Q: The target is a helix-turn-helix transcriptional regulator from Actinomycetes, possibly one domain of it: MPREPRRPHPGRVVFANRLRQLRLDAHMTQEQVAHRADLDRSFYVDVENGRHSVGLDRILDIADALNVEPASLFQRPT

The starting minibinder is: SRSVESVEVIERDGDEVVTSTYSDGTQLIAELIGGRISVSRVSANGNERLKWSTPAQSPEQAEDVMAFFRDDPEAFAGDPNNEYEDDEDLDQ

Folding the sequences together gives this model.
């Protein structure tokens, strides 16, 4: 049984960083986004830190919570 | 949690289809056809459901989106039936 905490995966880090930037641009806290997207706050924080995967439906809910087009969440930052 | 087992890419004349297959038998299909981005989930039973579709705002945005599905399928490994799955492998 693994005893180590989940580590960020490289692909999750790219998505997580974009998510964080869009949230900051929207002037929202992690709690506000999680509440609006109907997500558990600690789960959302883990997603935003690249420590947990997230399903497509939840990604679309987050896009709605941030009032952005879902495609914006999939763009790579420079 | 589920993992990515394969990613299949088909490209033709500016169109692209990326199919990610996960360890639980589900698939994610991202399509760029005629400037429209469409994303579908296929259940382990083979049932396909369109989850999202939108015209791309530019060719550059479309490529960024498709590259993300192509190169970062781990970000979408969350199981639709277990979207709140925590790190049970680590601390159950």

Where do they meet?

A: At a largely helical, hydrophobic site. Binder W52, V65, F68 and F76 gather around target F74. Binder K51 forms a salt bridge with target D57, and binder Y84 rests on target F43. All structures and outcomes here are computed, with no experiments behind them.

Q: Each round mutates the template, the best design so far. Gain, loss or no change from L90I?

A: No real change is predicted. Neither leucine nor isoleucine holds a contact with the target from this loop position, so moving the side chain's branch probably matters little.

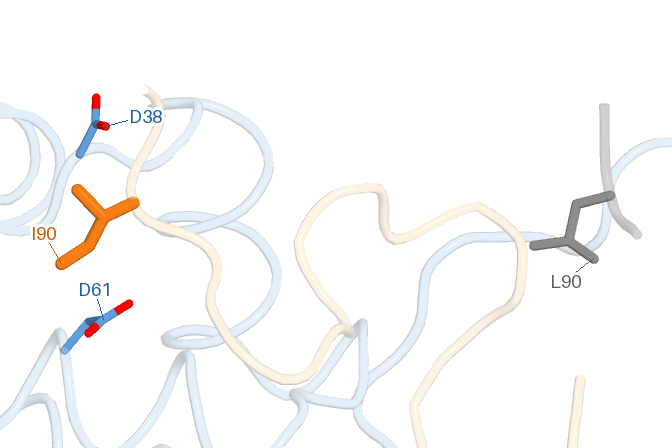
L90I near target D38 and D61, with the old side chain gray, the new one orange and target residues blue. Each close-up shows one of several predicted models, with close polar atoms joined by dashes; the discussion ignores those that don't recur across predictions.

Q: Tell me whether W52K gains or loses affinity.

A: It is predicted to lose affinity. Tryptophan, on strand 5, lies against target L60, P70, A71 and F74. The lysine variant cannot be placed reliably, but a charge plausibly suits that nonpolar patch poorly.

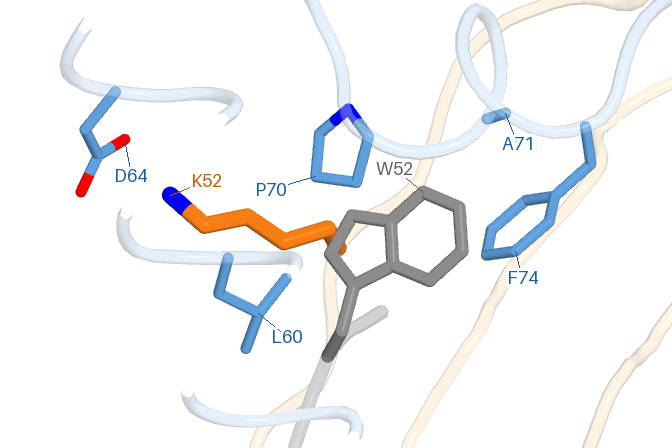
W52K with target L60, P70, A71 and F74.

Q: Would you expect D86H to destabilise the complex?

A: No, predicted stability stays about the same. On this template, neither aspartate nor histidine at this loop position engages the target consistently.

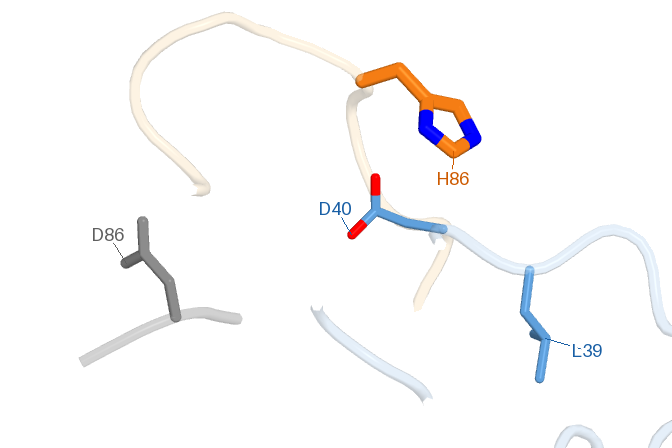
D86H near target L39 and D40, with the old binder overlaid on the new pose.

Q: Categorise D64Y: affinity-enhancing, affinity-reducing or affinity-neutral.

A: Affinity-neutral, as modelled. The aspartate on helix 1 only grazes target F74, Q75 and R76. Tyrosine settles against target R76, the pose moves, and binder Q57 gains a hydrogen bond to target Q75, all without a net benefit.

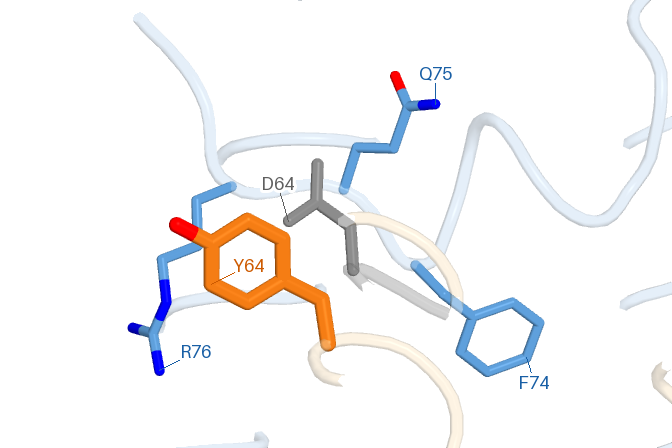
D64Y beside target F74, Q75 and R76.

Q: Does binding get worse or better with A77S?

A: Neither, by prediction. Alanine on helix 2 just brushes target S53 and V54, and serine's hydroxyl finds no lasting partner on the target.

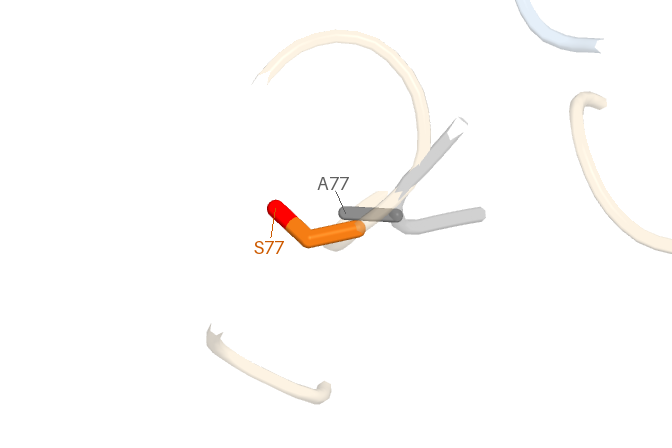
A77S, with no target residue close enough to draw.

Q: Does D71E favour binding or disfavour it?

A: Neither is expected. Aspartate on helix 1 has no stable target contact, while the longer glutamate forms a salt bridge with target R76. Competition from water may make that pairing worth little.

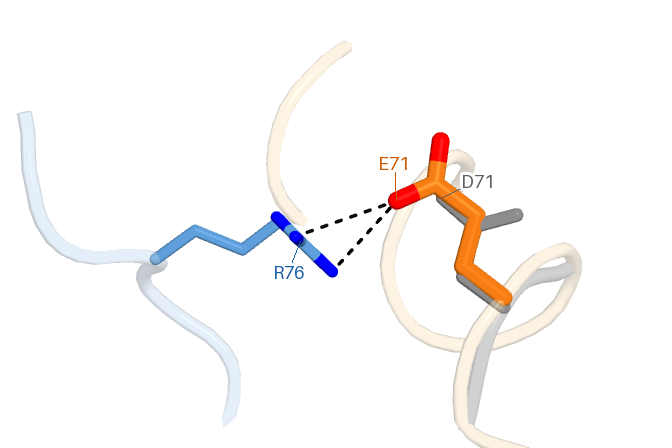
D71E beside target R76.

Q: Gain, loss or no change from F68A?

A: A predicted loss, so the start remains the template. Phenylalanine on helix 1 presses against target F15 and F74. The variant has no trustworthy pose, but a methyl group is presumably too small to replace the ring.

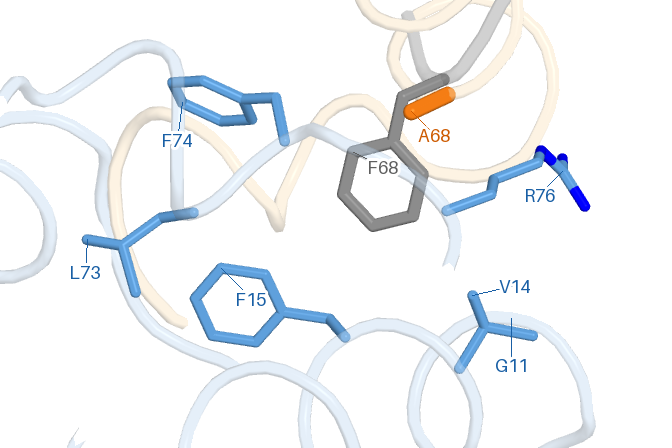
F68A overlaid on the earlier pose, near target V14, F15 and F74.

Q: Does the W52F variant gain or lose affinity?

A: It gains a great deal of predicted affinity and becomes the template. Phenylalanine touches the same target residues as tryptophan: L60, P70, A71 and F74. Elsewhere, binder Y84 gains hydrogen bonds to the side chain and backbone of target D40, though binder E83 also nears that like charge. The smaller ring may let the whole binder seat more comfortably.

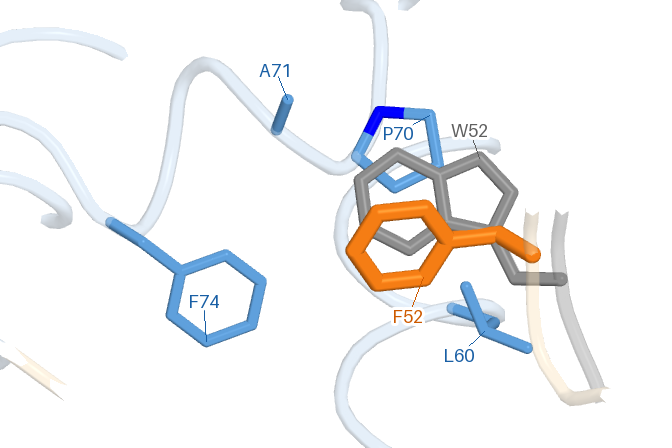
W52F against target L60, P70, A71 and F74.

Q: Would you expect G78D to destabilise the complex?

A: Yes, the modelled complex is less stable, so glycine stays. Its backbone hydrogen-bonds to target S53, a link that aspartate loses. The pose shifts, and binder Y84 trades its contacts with target L39 and the D40 backbone for a hydrogen bond to target D46. This binder loop may need glycine's flexibility or small size.

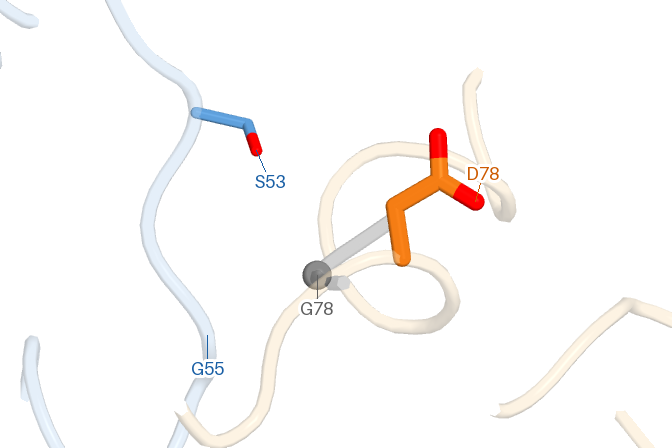
G78D near target S53 and G55.

Q: How would you categorise D72Y?

A: Strongly affinity-enhancing in the predictions, and it is carried forward. The loop aspartate touches only target G11, whereas tyrosine spans target P10, G11 and V14. Binder R41 and F76 also pick up target L56. Glycine leaves the helix surface open, which plausibly suits a broad ring more than a short acid.

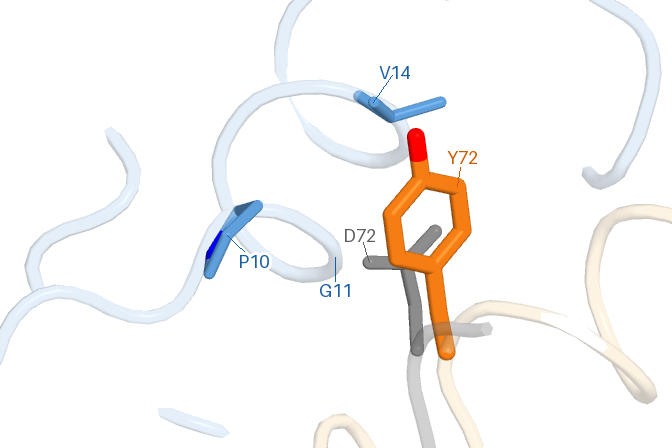
D72Y with target P10, G11 and V14.

Q: Is binding worse or better with A75F?

A: Better, as computed, and it joins the template. Alanine on helix 2 meets only target G11. Phenylalanine keeps that contact and adds target R12, F15, S53 and V54, apparently filling space between a target helix and loop. Binder D64 also gains a hydrogen bond to the backbone of target R76.

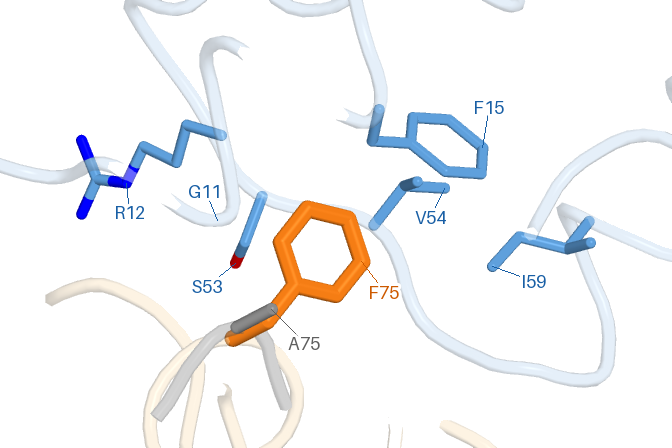
A75F among target G11, R12, F15, S53 and V54.

Q: Does F52S favour binding or disfavour it?

A: Neither, the predictions suggest, and F52 stays. Of the ring's partners, serine keeps only target P70. Binder L28 and F76 leave target L56, while the backbone of binder E85 gains a hydrogen bond to target R58. Perhaps this template has enough support elsewhere to spare the ring.

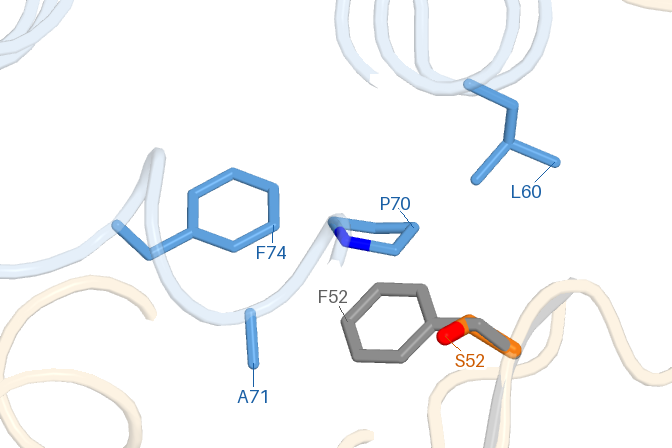
F52S with target L60, P70, A71 and F74.

Q: Gain, loss or no change from Y84F?

A: Essentially no predicted change. From this loop, both rings contact target L39, F43 and R58. Phenylalanine loses the hydrogen bond to the target D40 backbone but leans on that residue, and its own backbone bonds to that of target G55. Binder L28, V39 and R41 lose target L56. The hydroxyl seems dispensable, though the template keeps it.

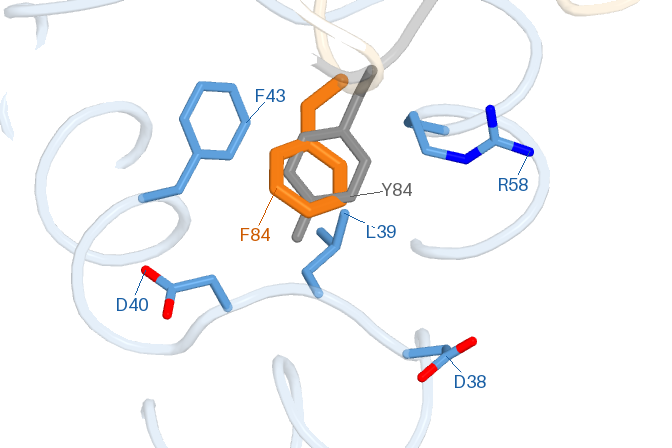
Y84F among target L39, D40, F43 and R58.

Q: Tell me whether F68L gains or loses affinity.

A: It loses heavily in predicted affinity and is dropped. Phenylalanine now reaches target V14, F15 and F74, while leucine retains only F74. Binder L28, V39 and R41 lose target L56, and the binder E85 backbone bonds to target R58. Those side effects also occur in neutral rounds, so the missing ring is the likelier cause, consistent with F68A.

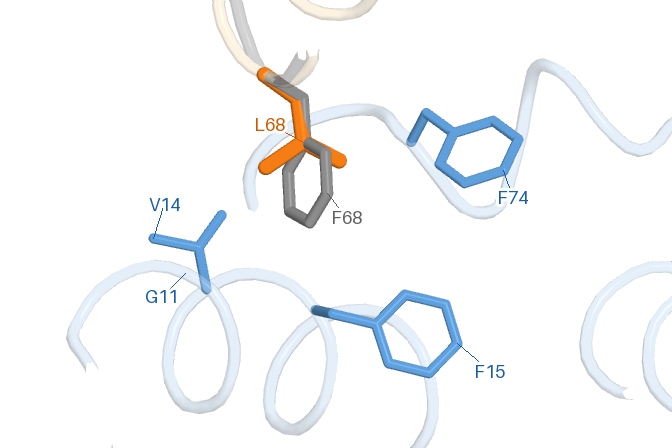
F68L with target G11, V14, F15 and F74.

Q: Would you expect N82Q to destabilise the complex?

A: No, computed stability is about the same. The loop asparagine skims target F43 and H52, and glutamine is similarly marginal beside target H52, S53 and G55. The bond from binder E85 to target R58 appears again, without evident benefit.

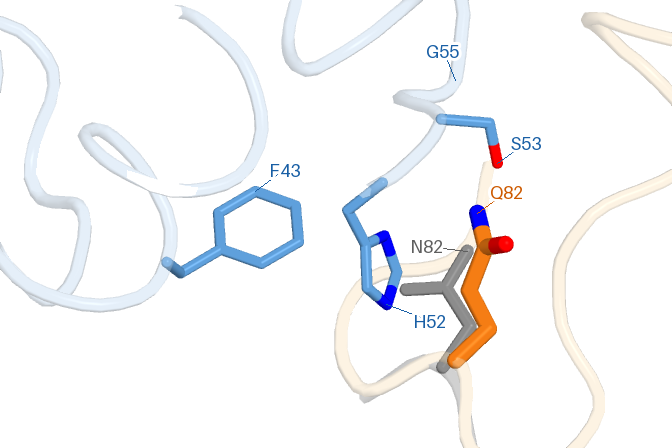
N82Q near target F43, H52, S53 and G55.

Q: Categorise F52L: enhancing, reducing or neutral.

A: Neutral for predicted affinity. Like serine, leucine keeps only target P70. This suggests that W52F helps more by shedding tryptophan's bulk than through anything unique to phenylalanine, although the templates differ.

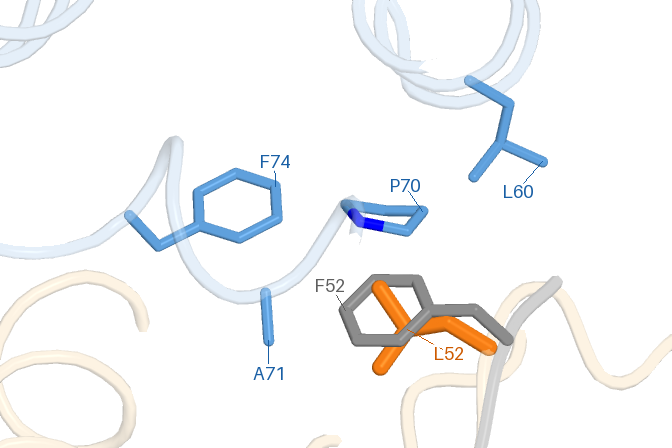
F52L with target L60, P70, A71 and F74.

Q: Does Y72R favour binding or disfavour it?

A: Neither, as modelled, so tyrosine stays. Arginine keeps target V14 but gives up P10 and G11. Binder F68 loses target V14, binder F75 loses target G11, and binder D79 loses its hydrogen bond to target H52. The contacts do not explain why this costs so little. Perhaps reaching target V14, or simply replacing aspartate, is what counts.

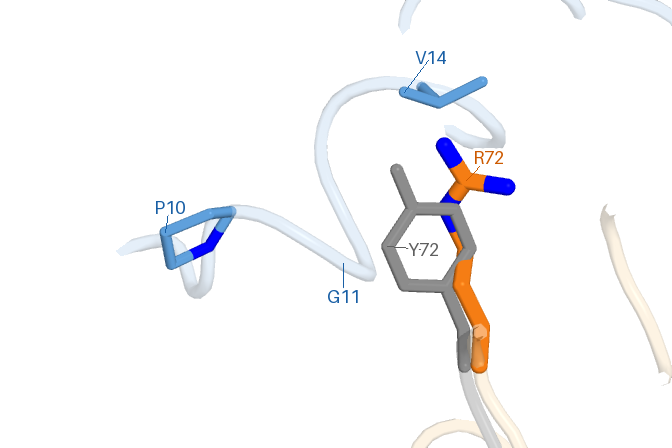
Y72R beside target P10, G11 and V14.

Q: Which design ranks best overall?

A: W52F+D72Y+A75F, which ranks far above the start and has a confidently predicted interface: SRSVESVEVIERDGDEVVTSTYSDGTQLIAELIGGRISVSRVSANGNERLKFSTPAQSPEQAEDVMAFFRDYPEFFAGDPNNEYEDDEDLDQ

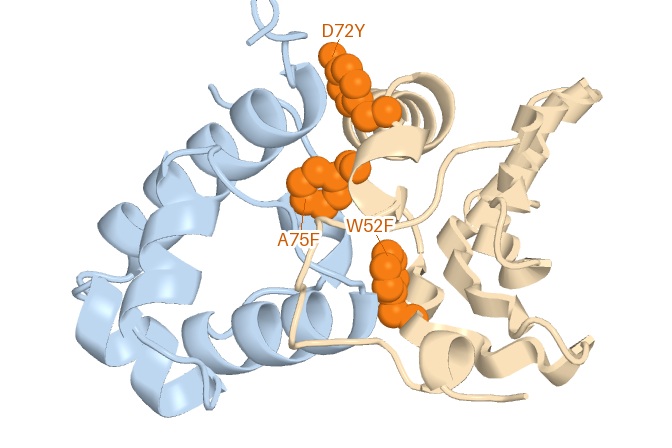
The final complex, with the target pale blue, the binder pale orange and the W52F+D72Y+A75F side chains as orange spheres.

Q: What does this target want from a binder?

A: The predictions favour aromatic rings on the hydrophobic surface around target F15 and F74. Binder position 68 prefers phenylalanine to alanine or leucine, and phenylalanine at 75 extends the coverage to target S53 and V54. Binder 72 does well with a long side chain that reaches target V14, either tyrosine or arginine. At binder 52, phenylalanine far outranks tryptophan, with leucine and serine tolerated once Y72 and F75 are present. Either tyrosine or phenylalanine at binder 84 covers target L39, F43 and R58.

On the binder, the predictions argue against tryptophan or lysine at 52, a smaller residue at 68, and aspartate at 72 or in place of G78. Mutations at the fringe, even one that adds a salt bridge, leave expected binding about where it is.